Q: A tyrosine near the start of the chain stands out among the strands and loops of this site. It belongs to our target, large ribosomal subunit protein bL21 from Chloroflexota, and the binder is a helical minibinder of 92 residues.

Target: MKYAIIQSGGKQYRCEEGTTIEVDRLPVAAGAAHTFTDVLLVADEGNVKVGTPTVAGAQVTATALEEFKAPKVVAFRYKAKERQRKKRGHRQIYTRLKIEQIAE

Starting design: DEADKAFEQVEKSDFKSNKDLKSAFTAIFFMVGDDKKYFKRLKRIASKALKKMKRKSDRKFAKKFLSIVTKAIEKGKADEKLFEELNKLKNQ

Computed backbone of the complex, before any changes:
């Protein structure tokens, strides 16, 4: 099985061809191609390359599917009877991507 | 298997570059984080790296990485909290 570990936005993700991942928001439109070059590790049929710091020449191509917001966290401690406030919504935005190809 | 080969590549490294070490250790942890059979091996390579590191920031990384691996050994797995700790550490 072929997979890669990539770094995006300071976080790491495991990528397999034909699967989807959800990463911290990227500036890519739905339907647009995106290429990850910060590839930390590639594994292919028992052959492994570990990056130093990245695997030179490795790329993971993906297609952006959509952006979405994480479910809200409701702050119930503000349920003071007379001082009802708007829900404090802080929702992280994510980009869903389909992994098309892992090239080394 | 793939994990063994990844460990061999890191174990053969002379750890000259701290950036290479941080990337390699993080990648291996994400590769094997649910398989406790590799945690002791991961602890050994982190301990070896800590002994070789000279710079204060590099030693700080290695010590915190060791702490994360030790917690994974105690829990029998790396949970989401430990992955979050590692992400914070890598970004420093």
């Amino acid at each position: 099985m072929k997979y890669a570990i990539i770094q995006s936005g300071g976080k790491q993700y495991r990528c397999e061809e034909g699967t989807t991942i959800e990463v911290d928001r990227l500036p890519v439109a739905a339907g647009a191609a995106h290429t990850f070059t910060d590839v930390l590790l590639v594994a292919d049929e028992g052959n492994v390359k570990v990056g130093t710091p990245t695997v030179a020449g490795a790329q993971v191509t993906a297609t952006a599917l959509e952006e979405f917001k994480a479910p809200k966290v409701v702050a119930f401690r503000y349920k003071a009877k007379e001082r009802q406030r708007k829900k404090r919504g802080h929702r992280q935005i994510y980009t869903r991507l389909k992994i098309e190809q892992i090239a080394e | 298997d793939e994990a063994d080969k990844a460990f061999e590549q890191v174990e053969k490294s002379d750890f000259k570059s701290n950036k290479d070490l941080k990337s390699a250790f993080t990648a291996i942890f994400f590769m094997v984080g649910d398989d406790k059979k590799y945690f002791k091996r991961l602890k050994r390579i982190a301990s070896k790296a800590l002994k070789k590191m000279k710079r204060k920031s590099d030693r700080k990384f290695a010590k915190k990485f060791l702490s994360i691996v030790t917690k994974a050994i105690e829990k029998g797995k790396a949970d989401e909290k430990l992955f979050e700790e590692l992400n914070k550490l890598k970004n420093q």

What are the answers based on?

A: Every structure and every verdict on binding here is computed, with no experimental measurement behind it. Each step edits the working design and is compared with it. We begin with the starting design, which the prediction cannot place reliably on the target.

Q: The first step is F30S, in the binder's second helix. What does it do?

A: Phe30 has no dependable contacts to report, and the edit leaves predicted binding about the same. Ser30 rests against target Ile5, with no evident benefit. The edit is not kept.

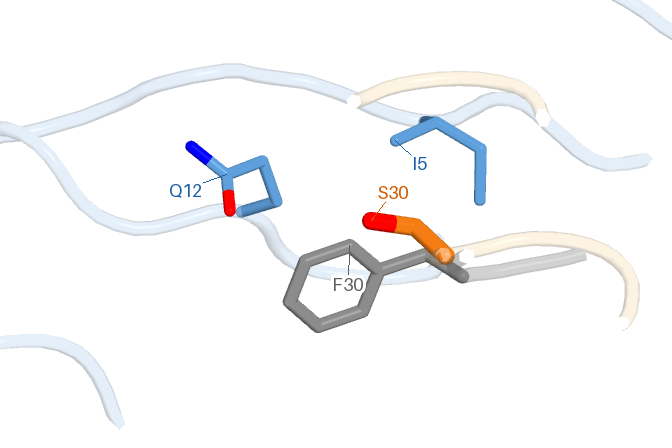
F30S near target Ile5 and Gln12, with the old side chain gray, the new one orange and target residues blue. These views use one predicted model apiece and draw its polar contacts as dashes; the text goes by what most predictions agree on, which may be fewer bonds.

Q: What about D20N in the second helix, with N87D in the fifth?

A: Neither old residue has a settled partner. The pair is predicted to bind better and joins the working design. Asn20 lies against target Thr52, while Asp87 grazes target Lys11 and Gln12. Removing a charge beside the threonine could help, as could placing an acid near the lysine, but their effects cannot be separated.

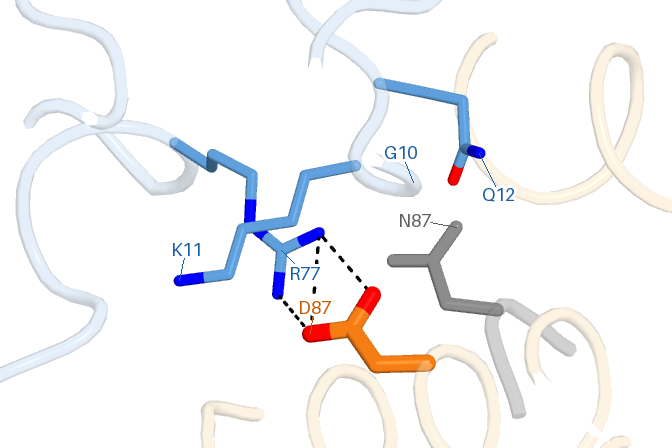
N87D beside target Gly10, Lys11, Gln12 and Arg77.

Q: Next come K5R, A27I and K90R. What are they replacing?

A: Lys5, in the first helix, touches target Val48. Ala27, in the second, sits against target Leu40 and Leu41, and Lys90, in the tail, hydrogen-bonds to target Gln7. The trio underperforms badly in silico and is dropped. No reliable arrangement remains. Isoleucine may crowd the space that alanine fits, though any of the edits could contribute.

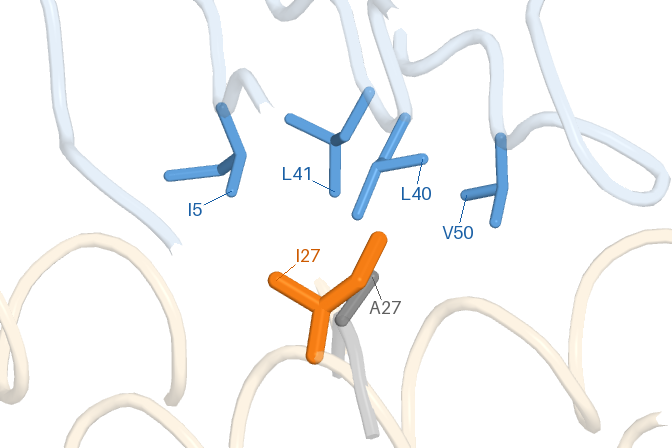
A27I among target Ile5, Leu40, Leu41 and Val50.

Q: And K90R paired with E84D?

A: Lys90 has its bond to target Gln7, while Glu84, in the fifth helix, makes no lasting contact. Predicted binding hardly moves, and neither edit stays. Arg90 keeps the bond and reaches target Gln12 and Leu40, Asp84 stays clear, and binder Ser23 loses a hydrogen bond to the backbone of target Pro53. This tolerance suggests the previous loss came from position 5 or 27.

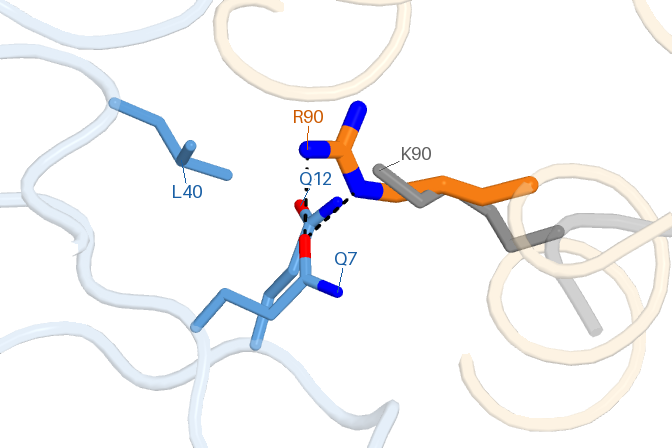
K90R with target Gln7, Gln12 and Leu40.

Q: How do E2N, F15W and K81M fare together?

A: Glu2, in the first helix, hydrogen-bonds to target Tyr3 and the Gly46 backbone and touches Val48. Phe15, in a loop, and Lys81, in the fifth helix, have no regular partners. The variant performs comparably in silico and is set aside. Asn2 keeps the backbone bond but trades target Tyr3 for Ala43. Trp15 meets target Thr52, and binder Asp79 meets target Tyr78. Gains and losses may cancel.

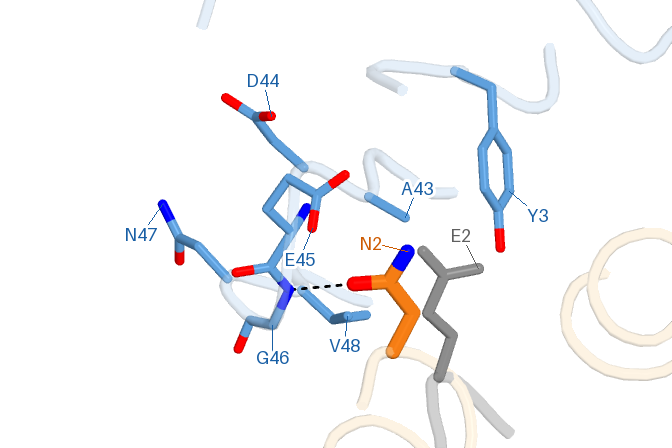
E2N near target Tyr3, Ala43, Gly46 and Val48.

Q: What happens with Q9L, E80M and N91D?

A: Gln9, in the first helix, hydrogen-bonds to the backbone of target Val48 and Val50. Glu80, in the fifth, has no steady partner, and Asn91, in the tail, brushes target Gly10. These edits are predicted to destabilize the complex severely and are discarded. The binder loses its defined position. Leucine's side chain cannot bond to that strand as glutamine's amide does, a plausible cause that this combination cannot prove.

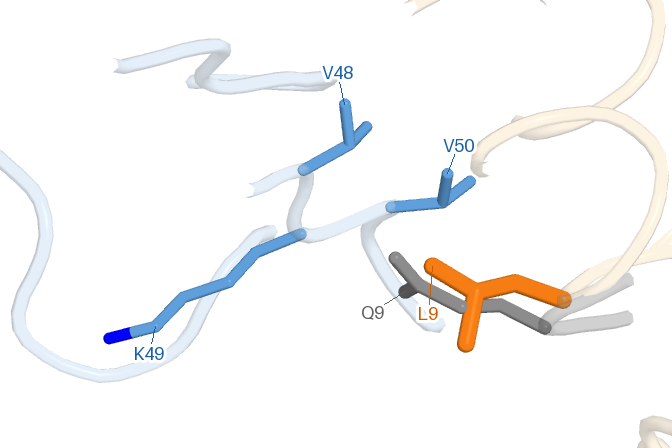
Q9L alongside target Val48, Lys49 and Val50.

Q: Now S23V alone, in the second helix?

A: Ser23 touches target Pro53 and bonds to its backbone. The edit is neutral in silico and is not adopted. Val23 gives up the bond but lies against target Leu40 and Pro53, so nonpolar contact may compensate. Elsewhere, binder Phe83 reaches target Tyr78, and binder Lys90 bonds to target Gln12.

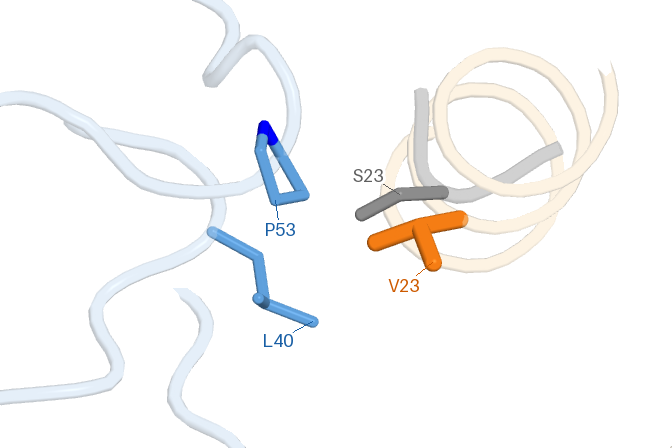
S23V next to target Leu40 and Pro53.

Q: Does K5Q make a difference?

A: Lys5 leans on target Val48. With glutamine, the design is predicted to bind about as well, and lysine stays. Gln5 hydrogen-bonds to the backbone of target Gly46 and Val48. Such bonds may simply replace bonds to water.

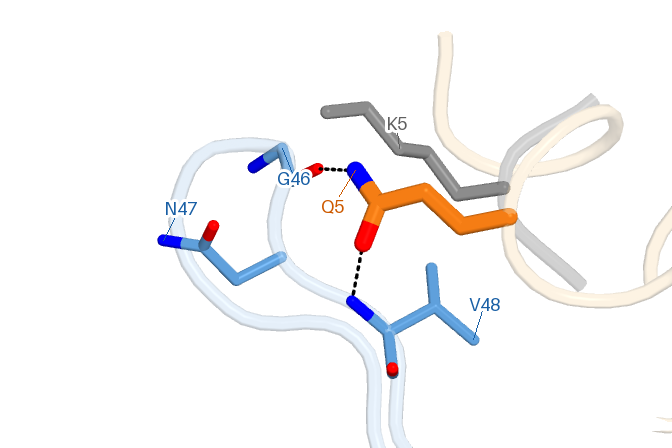
K5Q by target Gly46, Asn47 and Val48.

Q: What about N91I, in the tail?

A: Asn91 only skims target Gly10. This edit is predicted to stabilize the complex and is carried forward. Ile91 settles against target Gln7, probably giving the tail a better resting place, since even a polar residue offers carbon atoms for a nonpolar neighbor to cover.

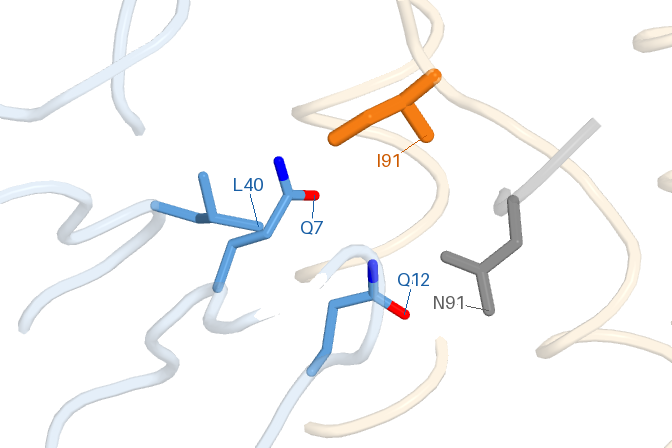
N91I near target Gln7, Gln12 and Leu40, with the old binder laid onto the new pose.

Q: The next step combines K5L with M31W. What changes?

A: Lys5 now bonds to the backbone of target Gly46, and Met31, in the second helix, nestles against target Tyr3 and Leu41. The pair is predicted to bind far worse and is rejected. No trustworthy placement survives. Leucine cannot make that side-chain bond, and rigid tryptophan may not fit where flexible methionine does. Either could be responsible.

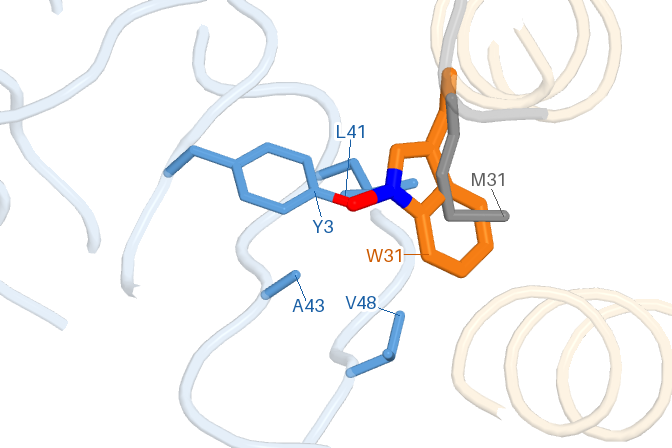
M31W among target Tyr3, Leu41, Ala43 and Val48.

Q: What does K5Q do now that Ile91 is present?

A: It replaces a lysine bonded to the backbone of target Gly46. Predicted binding is again essentially level, so Lys5 remains. Gln5 bonds to the target backbone at Gly46 and Val48, while binder Glu2 loses its own bond to that glycine. The neighbors may compete for it.

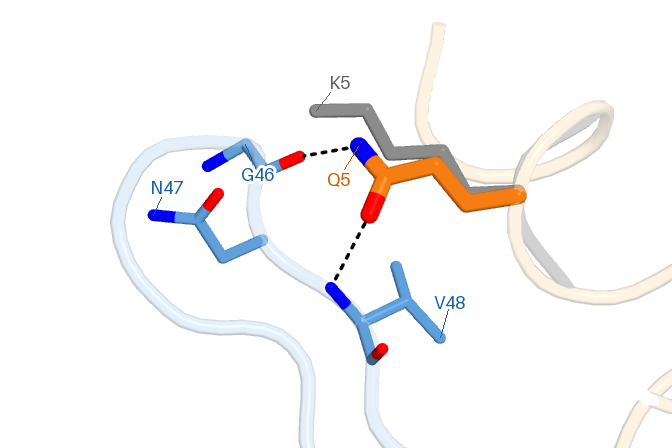
K5Q in the updated design, beside target Gly46, Asn47 and Val48.

Q: And N20K?

A: Asn20 rests on target Thr52 and Pro53. The edit underperforms by a wide margin in silico and is dropped. Lys20 keeps the threonine contact but loses the proline. A long, charged side chain seems poorly suited to this uncharged loop.

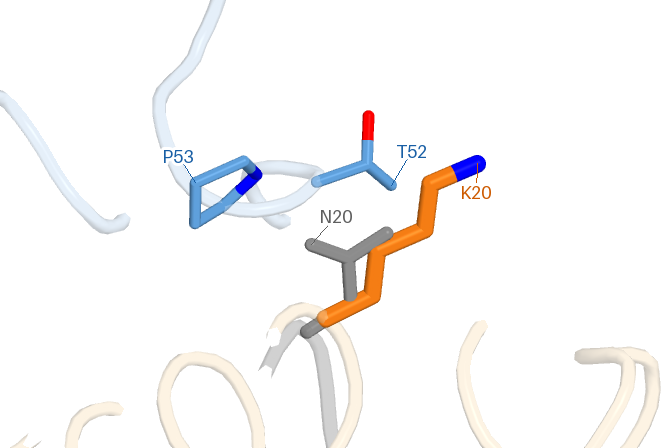
N20K at target Thr52 and Pro53.

Q: What does A6P do in the first helix?

A: Ala6 lightly touches target Val48 and Val50. Proline is predicted to destabilize the complex greatly and is not kept. The binder can no longer be placed with confidence. Proline lacks the backbone hydrogen a helix uses, so it probably distorts the segment carrying binder Glu2, Lys5 and Gln9.

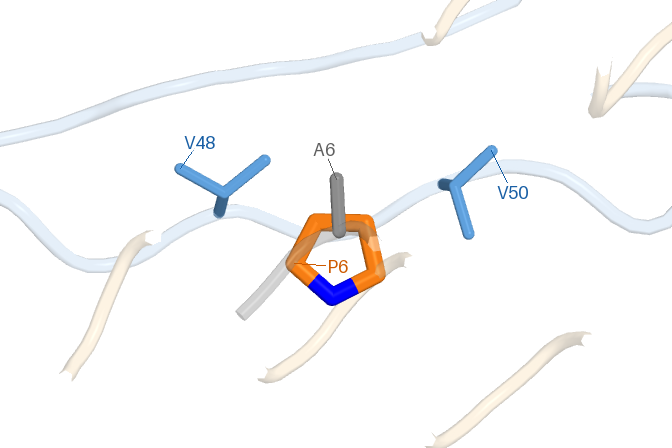
A6P facing target Val48 and Val50.

Q: How about F83M, in the fifth helix?

A: Phe83 lies against target Tyr78. Predicted binding is practically unchanged, and phenylalanine stays. Met83 makes no persistent contact, while binder Lys5 picks up target Val48. The contact between the aromatic rings appears dispensable.

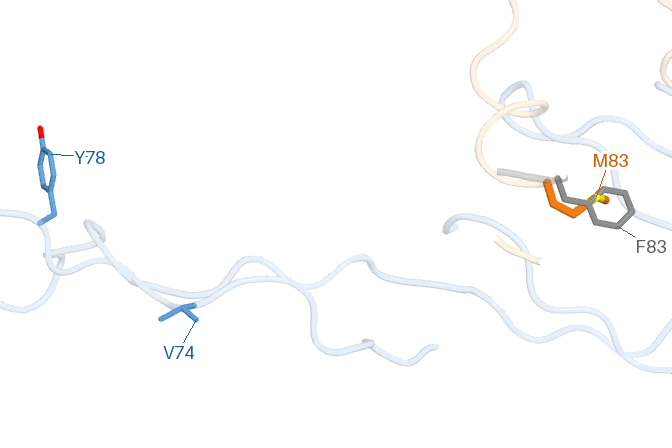
F83M near target Val74 and Tyr78.

Q: What comes of F30Y with I91H?

A: Phe30 touches target Ile5, Gln12 and Tyr78, and Ile91 touches target Gln7. The pair is predicted to bind much worse and is discarded. Tyr30 gains a hydrogen bond to target Gln12 but loses Tyr78, and His91 shifts to target Gly10. Binder Lys90 gains contact with target Gln12 as binder Thr26 loses it. Added polarity at either edited position may be costly despite the new bond.

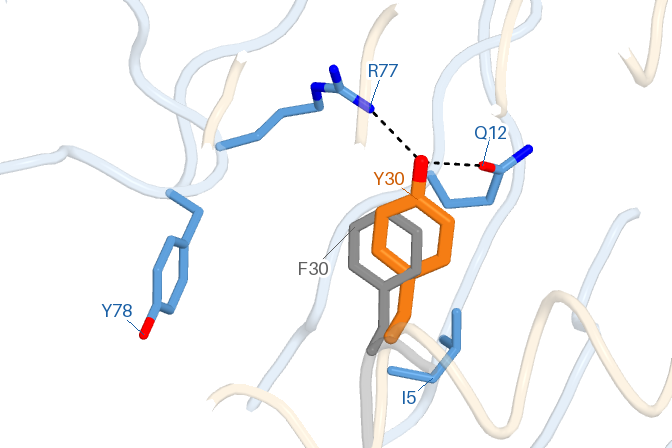
F30Y among target Ile5, Gln12, Arg77 and Tyr78.

Q: And A27K together with F83M?

A: Ala27 fits against target Ile5, Leu40 and Leu41, and Phe83 against target Tyr78. This variant underperforms heavily in silico and is dropped. It has no dependable pose. Since F83M alone is neutral, A27K is the likely cause, forcing bulk and charge into a hydrophobic patch.

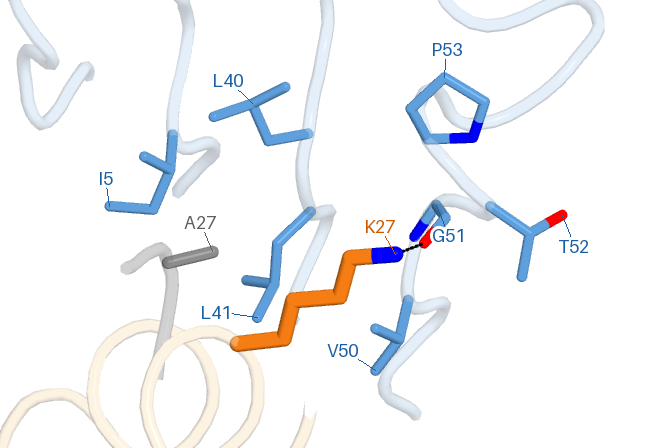
A27K facing target Ile5, Leu40, Leu41 and Val50.

Q: S23R, T26V and F30I all lie in the second helix. What happens?

A: Ser23 bonds to the backbone of target Pro53, Thr26 touches target Gln12, and Phe30 touches target Ile5, Gln12 and Tyr78. The trio is predicted to bind far better and enters the working design. Arg23 forms a salt bridge with target Asp38 and lies along Leu40 and Pro53. Val26 keeps target Gln12, and Ile30 keeps target Ile5 and Gln12.

Binder Ala27 loses target Leu40, but the backbones of binder Ile91 and Gln92 now bond to target Gln7, and Ile91 also meets target Gln12. Charge pairing and a snugger fit may both help, though no edit can be credited alone.

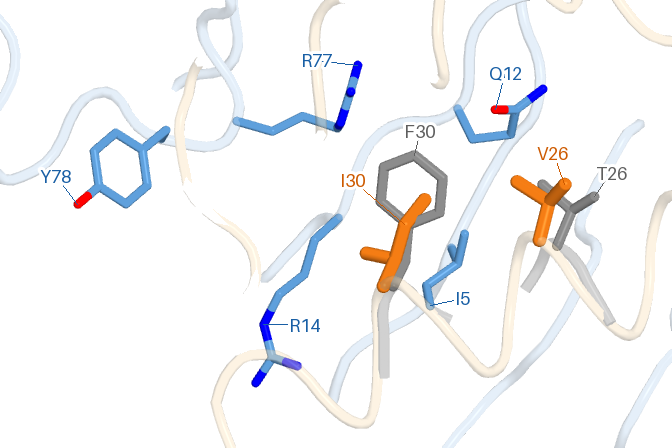
F30I and T26V near target Ile5, Gln12, Arg14 and Tyr78.

Q: What about E80Y, E84D and K90F?

A: Glu80 and Glu84 have no stable partners, and Lys90 sits near the like charge of target Lys11. The set is predicted to destabilize the complex sharply and is rejected. Tyr80 reaches target Val73, Asp84 stays clear, and Phe90 just grazes target Gly10 and Gln12. The tail loses its backbone bonds to target Gln7 and the contact of Ile91 with target Gln12. That may outweigh any relief of repulsion, although the responsible edit is uncertain.

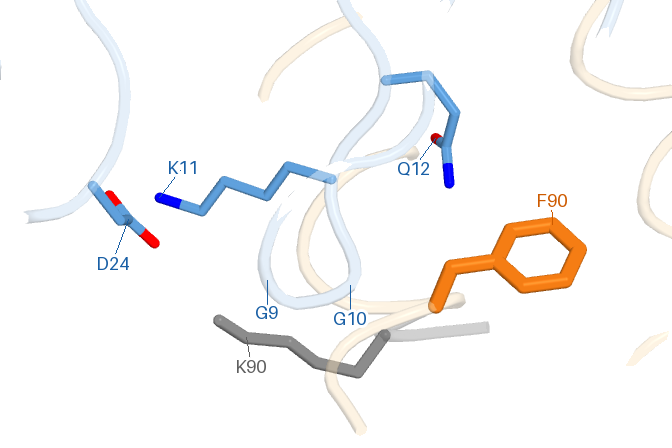
K90F near target Gly10, Lys11 and Gln12.

Q: And N20A?

A: Asn20 sits against target Thr52 and Pro53. Alanine outperforms it in silico and is kept. Ala20 touches the same residues, so the contacts alone do not explain the gain. A small, uncharged residue that favors helices may fit best, consistent with the result for lysine.

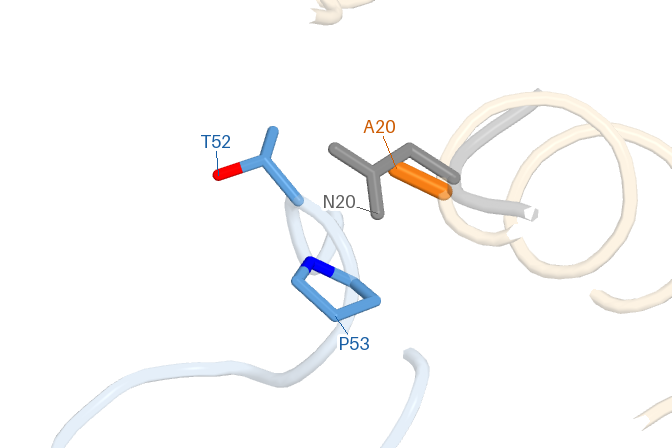
N20A against target Thr52 and Pro53.

Q: Which design comes out best overall?

A: The one carrying D20A, S23R, T26V, F30I, N87D and N91I relative to the start. It is predicted to bind far better than the starting design, with a confidently modelled interface.

Final design: DEADKAFEQVEKSDFKSNKALKRAFVAIFIMVGDDKKYFKRLKRIASKALKKMKRKSDRKFAKKFLSIVTKAIEKGKADEKLFEELDKLKIQ

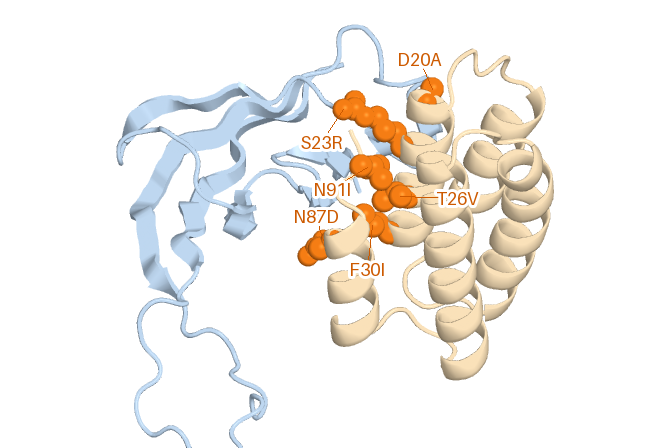
The final complex, with the target pale blue, the binder pale orange and side chains that differ from the start as orange spheres.

Q: So what does this target want from a binder?

A: The predictions favor a second helix with a compact, nonpolar face. Binder Ala27, Ile30 and Met31 cover the target patch formed by Tyr3, Ile5 and Leu41, and Val26 meets target Gln12. Position 20 does best with alanine against target Thr52 and Pro53. Arg23 pairs with target Asp38, though its benefit is seen only in combination.

Around that core, the predictions favor polar side chains in the first helix, with Glu2 bonding to target Tyr3, and Lys5 and Gln9 to the target backbone at Gly46, Val48 and Val50. At the other end, Asp87 sits by target Lys11, and nonpolar Ile91 lies against target Gln7, which also bonds to the tail's backbone.

They argue against lysine at binder position 20, proline at 6, and bulk or charge at 27. With less certainty, since these edits come in groups, they disfavor leucine at 5 or 9, tyrosine at 30, tryptophan at 31, phenylalanine at 90, and aspartate or histidine at 91.